The target is a RidA family protein from Aliidongia dinghuensis.

Target sequence: MTLDPALAVGGDPGHMSSRTFHARGIGRIILPHQSGELEMAKLTRIGVGPRLCEAVIHGDIIYLSGQVADKAAGQSVAAQTTDILGQIDRILADAGTDKTKIIEATIWLADISTFAEMNSVWDKWVPQGNTPSRACVEAKLARPDLTVEIRVNAAL

Starting binder: NEEEEIDERMERALRRARRELRYLRRKLEELEKKGLNSPEDRKAYEDYYRRFKRTRERFFPLLQEYTNRRRRRREARGGGDGDDRDDRQ

Predicted complex (target, then binder):
């Protein structure tokens, strides 16, 4: 008997479908399922830079860094929002998920009076029936040419 | 060159894995909508879920390595765009 026949830990057979087994001095190396438990604590870091990375995966959730405009920096709130949402779409797709799996979105606006302008883009983009929890507040952003920042996490 | 060939192999593997993950997620969601009321559907679900997990275990480390290699290569070429991301967030 080996670890390959998905075994339940603690006598629970409900976990056997994708598991293999235990070891106790029998030369058994706790392989896929012990590795799986260690992998639940494991982080996957995407696009690592010196100060931050593009995203971190923990368990079944991907956490993105806040996205700000790249091409649209210095342009209107609507243009920056469009740019940001495109970046989010690309990052989620690269990770094998999509915007229907977004759990939480936080939006920072440099000027809260632009709320309706930002929403005019958001409302066309957000998946109806699968909208995320959302907060939108005013905050001074890292540079004066940036007027929108959006941070999401999503299920994988 | 050799680094570009490695990147291309990784890109192909990533595309294959993304397609497989989308397919498996769709199958899992279809079975969930049916309610998993029969033993056959529960068995199929377990099989798709196991395959989904195995594909993820291969995919995430590959994605991490690929994106980090691309960043290192961009930085080695002296591109000025890689480190300014911190200043925009």
């Amino acid at each position: 008997m080996t670890l390959d026949p998905a075994l339940a830990v603690g006598g629970d057979p409900g976990h056997m479908s994708s598991r293999t087994f235990h070891a106790r001095g029998i030369g058994r190396i706790i392989l896929p399922h012990q590795s799986g438990e260690l992998e639940m604590a494991k982080l996957t870091r995407i696009g690592v830079g010196p100060r931050l990375c593009e995203a971190v995966i923990h368990g079944d959730i991907i956490y993105l860094s806040g996205q700000v405009a790249d091409k649209a920096a210095g342009q209107s709130v609507a243009a920056q929002t469009t740019d940001i949402l495109g970046q989010i779409d690309r990052i989620l797709a690269d990770a094998g998920t999509d915007k229907t799996k977004i759990i939480e979105a936080t939006i920072w606006l440099a000027d809260i009076s632009t709320f309706a302008e930002m929403n005019s883009v958001w409302d066309k983009w957000v998946p109806q029936g699968n909208t995320p929890s959302r907060a939108c507040v005013e905050a001074k952003l890292a540079r004066p040419d940036l007027t929108v920042e959006i941070r999401v996490n999503a299920a994988l | 060159n050799e680094e570009e060939e490695i990147d291309e192999r990784m890109e192909r593997a990533l595309r294959r894995a993304r397609r497989e993950l989308r397919y498996l997620r769709r199958k899992l969601e279809e079975l969930e909508k049916k309610g998993l009321n029969s033993p056959e559907d529960r068995k199929a679900y377990e099989d798709y879920y196991r395959r989904f997990k195995r594909t993820r275990e291969r995919f995430f480390p590959l994605l991490q390595e690929y994106t980090n290699r691309r960043r290192r290569r961009r930085e080695a070429r002296g591109g000025g765009d890689g480190d300014d991301r911190d200043d925009r967030q």

Every structure and outcome here is a computed prediction, with nothing measured in a lab.

## Positions 46 and 56

The edits are E to R at position 46 and R to E at position 56. E46 has no steady target contact, while R56 forms a salt bridge with target D60 and touches L156. The mutant is predicted to bind worse than the start, which remains the running best. R46 meets target P5, E56 loses contact, and the binder shifts. An acid near D60 may be unfavorable, but neither edit is tested alone.

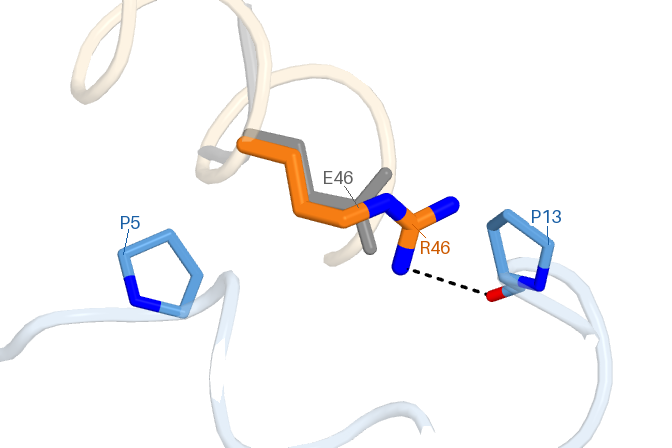
E to R at position 46 near target P5 and P13, with the old binder overlaid on the new pose (old side chain gray, new orange, target blue). These views use one predicted model apiece and draw its polar contacts as dashes; the text counts only contacts that most of the models share.

## Positions 64 and 89

This mutant has Q to D at position 64 and Q to N at position 89. Q64 lies against target T44 and R45, hydrogen bonding to R45's backbone; Q89 bonds to G66's backbone. Predicted binding is greatly reduced, and no reliable pose emerges. Aspartate is shorter and cannot donate a hydrogen bond, which may matter at 64.

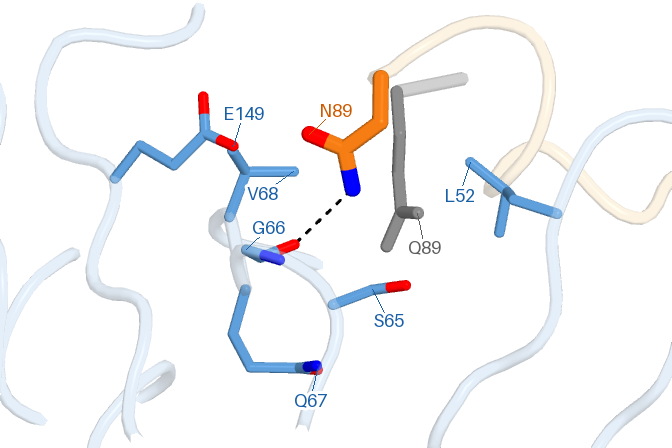
Q to N at position 89, with target S65, G66 and Q67.

## Positions 29 and 88

The edits, E to I at position 29 and R to Q at position 88, replace the salt-bridge partners of target K101 and D70, respectively. R88 also touches target R143 and L146. The modelled interaction gets weaker. The binder moves, I29 makes no lasting contact, and Q88 keeps only L146. Losing either charge pair could be responsible.

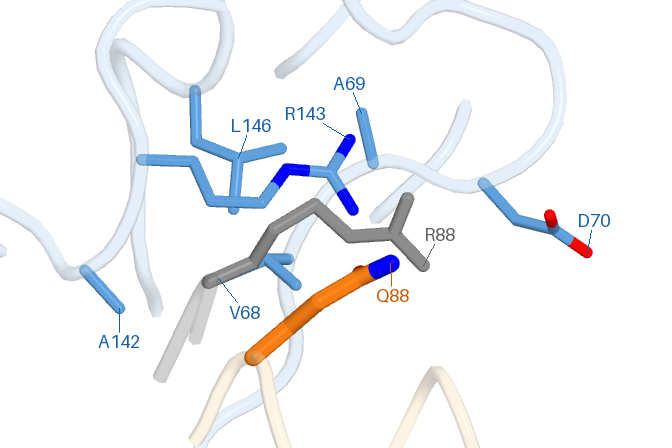
R to Q at position 88, with target D70, R143 and L146.

## Positions 16 and 56

Here the edits are R to S at position 16, which has no steady contact, and R to Q at position 56, which engages target D60 and L156. The mutant ranks higher and becomes the running best. Q56 only grazes those residues, but binder K53 now pairs with D60 and binder F52 rests on L156. Neighbors seem able to take over R56's roles, though the credit cannot be divided between the edits.

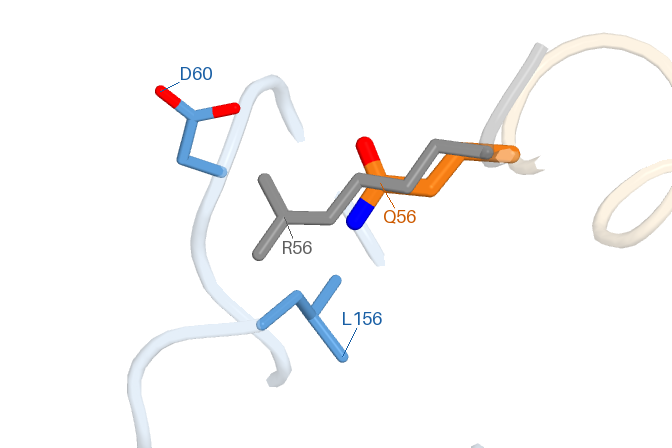
R to Q at position 56, with target D60 and L156.

## Positions 85 and 88

The binder's tail gets R to K at position 85 and R to K at position 88. In the running best, R85 pairs with target D70, and R88 brushes V68 and A142. Predicted binding is essentially unchanged, so neither edit is kept. K85 hydrogen bonds to target Q67, and K88 lies against V68, R143 and L146. The tail appears able to trade partners.

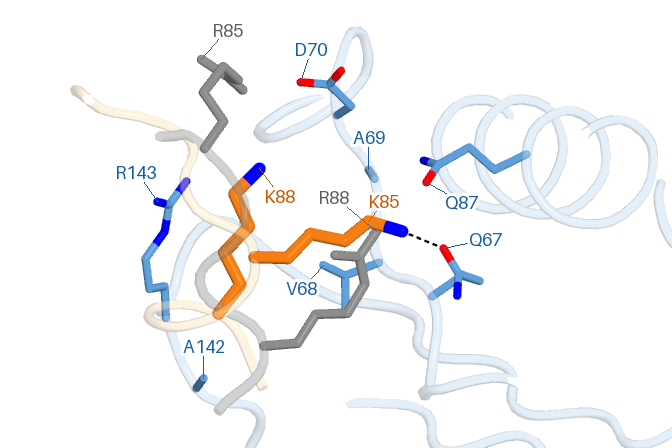
R to K at positions 85 and 88, with target Q67, V68, D70 and R143.

## Position 29

The single edit is E to Q at position 29, where the first helix forms a salt bridge with target K101. This mutant scores below the running best. Q29 hardly reaches K101. Because glutamine is similar in size but neutral, the lost charge is the likely cause.

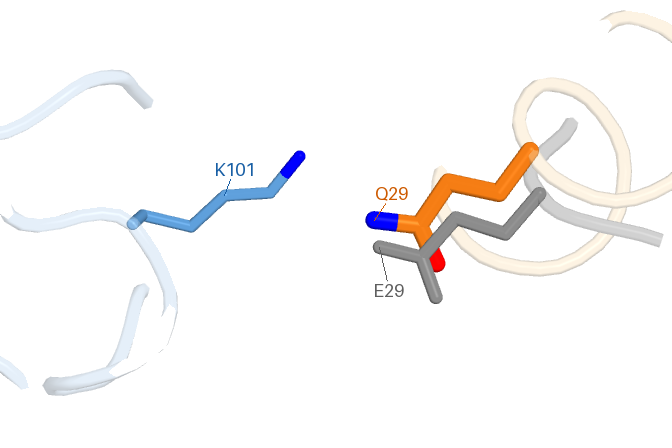
E to Q at position 29, with target K101.

## Positions 60 and 71

The second helix gets F to I at position 60 and R to L at position 71. F60 sits against target T44, I57 and L156; R71 covers V48 and G49 and bonds to G47's backbone. The mutant is predicted to bind far worse, and its placement is uncertain. Isoleucine may underfill the ring's space, and leucine's side chain cannot hydrogen bond; either could contribute.

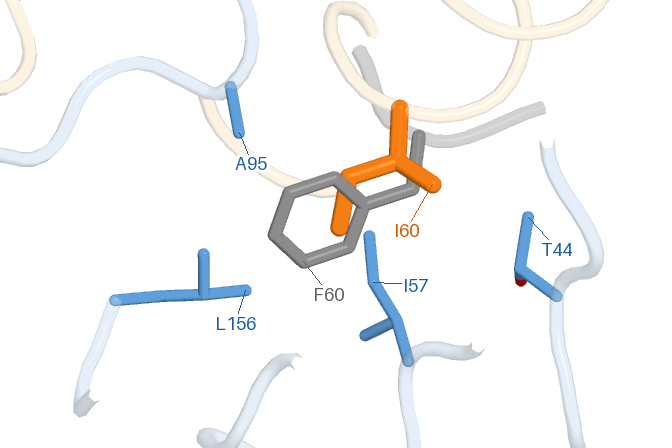
F to I at position 60, with target T44, I57, A95 and L156.

## Position 67

The edit is T to S at position 67, which touches target I46 and hydrogen bonds to G47's backbone. Predicted binding is improved, making this the running best. S67 keeps both contacts. As the pose shifts, binder L63 gains target D94, binder D86 adds a backbone bond to R51, and binder F52 eases off L156. Dropping a methyl while keeping the hydroxyl may let the helix settle better.

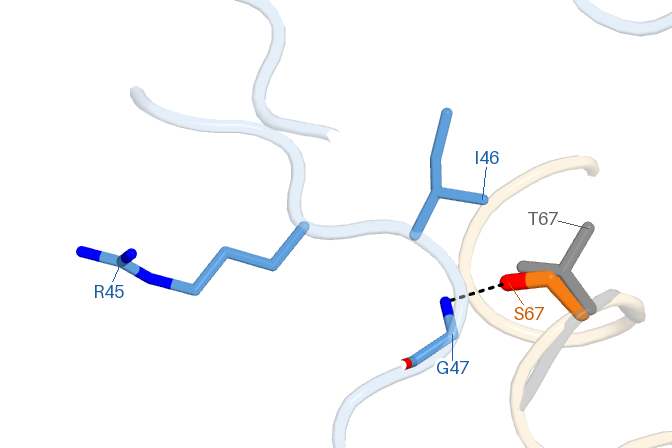
T to S at position 67 beside target R45, I46 and G47, with the old binder overlaid on the new pose.

## Positions 52 and 86

This mutant combines F to W at position 52, which skims target L156, with D to P at position 86, which touches R51 and L52 and hydrogen bonds to R51's backbone. It ranks lower than the running best. W52 rests on L156, but P86 leaves R51, and binder N68 and R71 lose their bonds to target G47 as the pose moves. Proline, lacking a backbone NH, may disrupt the tail, though the bulkier tryptophan could also be involved.

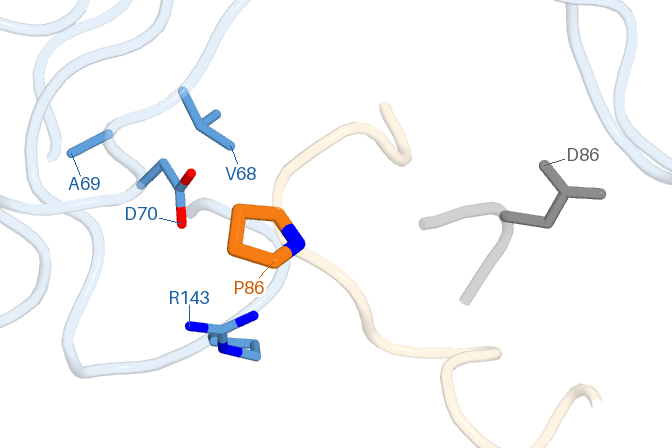
D to P at position 86 near target D70 and R143, with the old binder overlaid on the new pose.

## Positions 29 and 64

The edits are E to K at position 29, the partner of target K101, and Q to W at position 64, which lies along target T44 and R45. The modelled interaction gets much weaker, leaving no dependable pose. Lysine would plausibly repel K101, and tryptophan may crowd the target's strand.

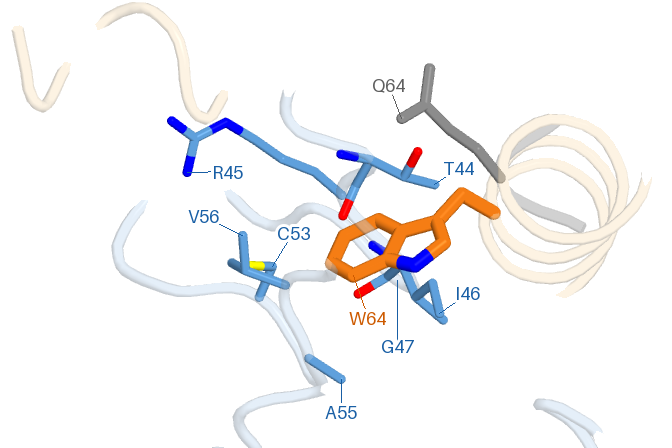
Q to W at position 64 beside target T44, R45 and I46, with the mutant overlaid on the earlier pose.

## Positions 52 and 58

This mutant carries F to I at position 52, lightly touching target L156, and R to N at position 58, which has no steady partner. It ranks about level with the running best and is set aside. Neither new residue holds a contact, suggesting that the ring at 52 is dispensable here.

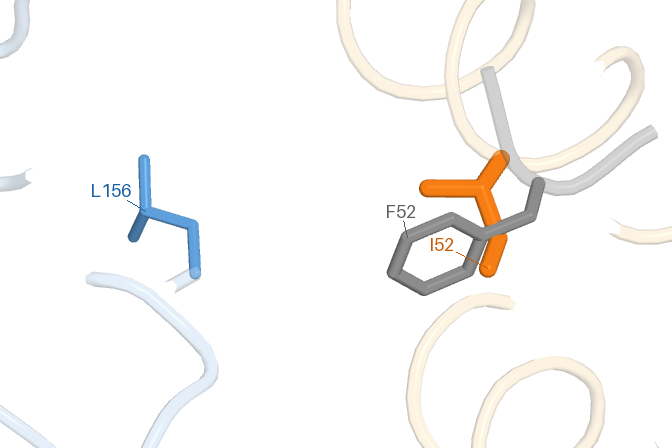
F to I at position 52, with target L156.

## Position 39

The edit is P to E at position 39, a second-helix site without steady target contact. Predicted binding stays about the same, and the edit is dropped. The glutamate finds no partner either, which probably explains the tolerance.

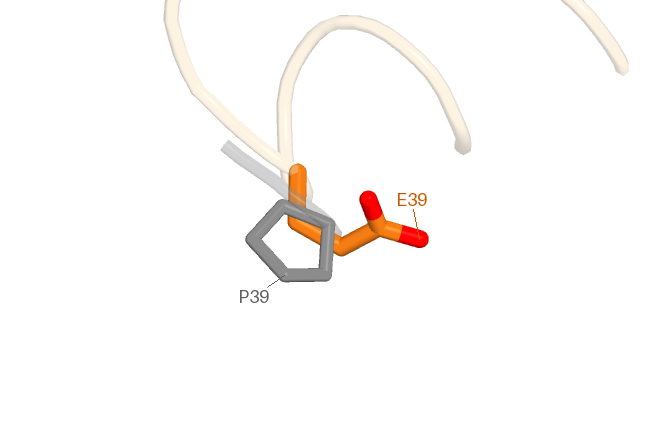
P to E at position 39, with no target residue close enough to draw.

## Positions 10 and 89

The edits are M to W at position 10, which has no regular contact, and Q to N at position 89, bonded to target G66's backbone. The mutant scores roughly even with the running best, which stands. W10 reaches target P5, and N89 keeps the G66 bond. This tolerance points to aspartate at 64 as the likelier cause of the earlier large drop.

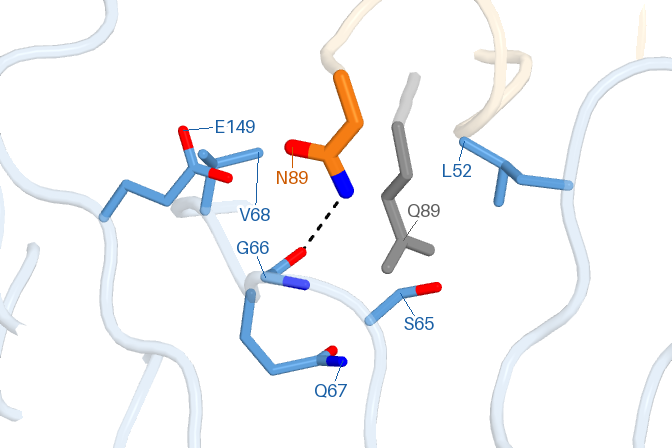
Q to N at position 89, with target S65, G66 and Q67.

## Position 29 again

The edit, E to D at position 29, shortens the acid paired with target K101. The modelled interaction holds about steady, and glutamate stays. D29 keeps the salt bridge in a shifted pose, so charge seems to matter more than length.

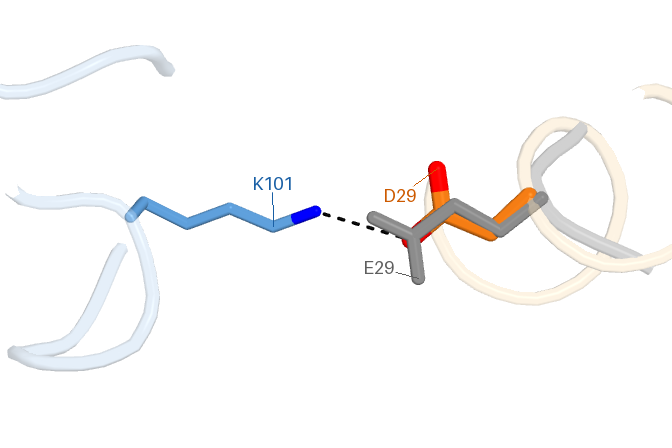
E to D at position 29 beside target K101, with the old binder overlaid on the new pose.

## Positions 6 and 9

The first helix gets I to V at position 6 and R to K at position 9, neither in steady contact with the target. Predicted binding is essentially unchanged, so the running best stands. Both conservative replacements also lack contacts, probably leaving little to gain or lose.

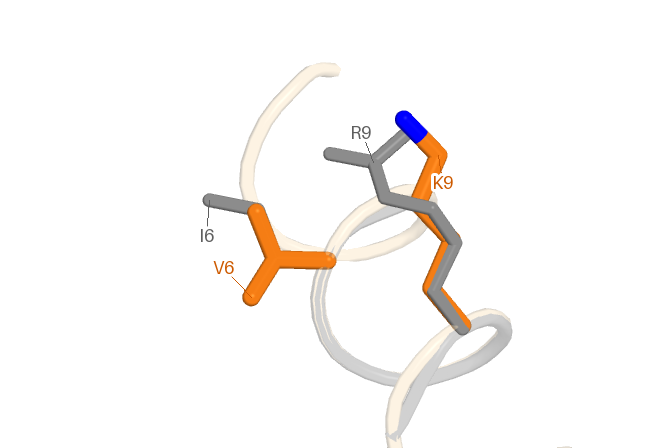
I to V at position 6 and R to K at position 9, with the old binder overlaid on the new pose and no target residue close enough to draw.

## Positions 1 and 59

The edits are N to S at position 1, which lacks a steady contact, and F to M at position 59, which rests on target A95. The mutant is predicted to bind better and becomes the running best. M59 still touches A95, while a shift brings binder R18 into a salt bridge with target D94 and binder F52 back onto L156. Flexible methionine may ease that adjustment, but its effect is not isolated.

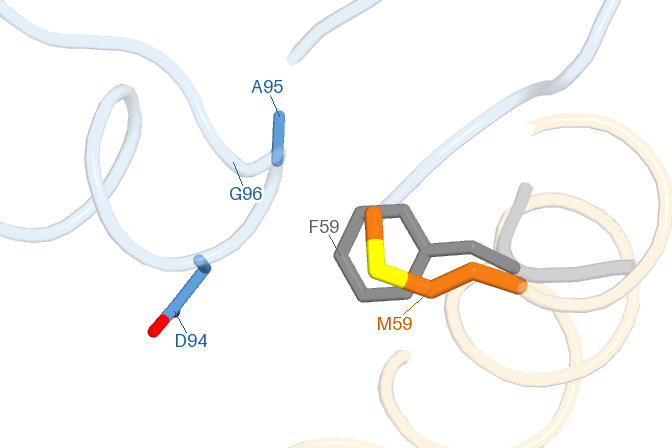
F to M at position 59 beside target D94, A95 and G96, with the old binder overlaid on the new pose.

## Positions 29 and 62

This mutant has E to D at position 29, paired with target K101, and L to I at position 62, which has no steady target contact. It ranks far lower, with no trustworthy pose, and is discarded. The contacts do not explain this. D29 was tolerated earlier, so branched isoleucine may disturb the helix, or the combination may suit this newer background poorly.

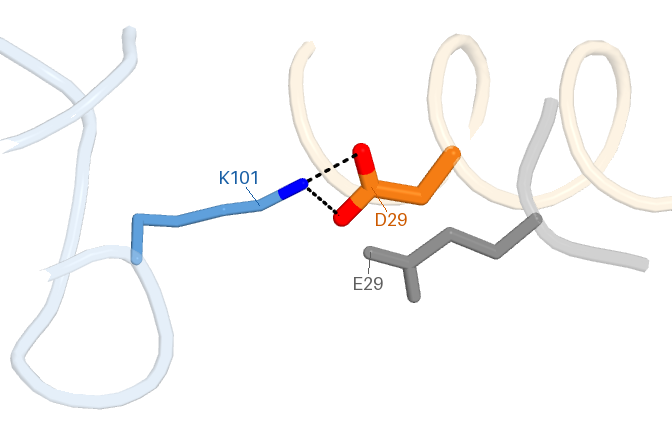
E to D at position 29, with target K101.

## What this target wants

The best design overall carries S1, S16, Q56, M59 and S67. It ranks far above the start, with a confidently predicted interface.

Final binder: SEEEEIDERMERALRSARRELRYLRRKLEELEKKGLNSPEDRKAYEDYYRRFKRTQERMFPLLQEYSNRRRRRREARGGGDGDDRDDRQ

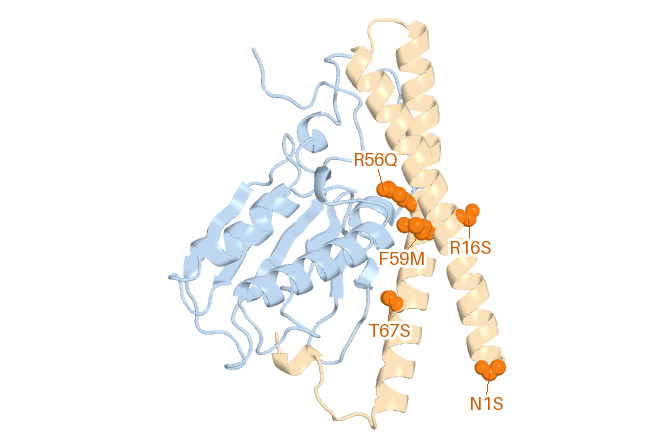
The final complex, with the target pale blue, the binder pale orange and changed side chains as orange spheres.

The predictions favor a second helix with a nonpolar face: binder F60 against target T44, I57 and L156, and binder M59 and L63 around target A95. Further along, binder Q64, S67, N68 and R71 follow target residues 44 to 49, mostly with hydrogen bonds to backbone. Position 67 prefers serine to threonine.

Around this core, the models favor an acid at 29 for target K101 and show binder R18 and K53 pairing with target D94 and D60. The tail lies against target R51, G66 and D70 and accepts several conservative edits.

The predictions argue against removing the charge at 29. They also caution against an acid at 56, aspartate or tryptophan at 64, replacing F60 and R71, isoleucine at 62 and proline at 86, although each of these was tried only alongside another edit.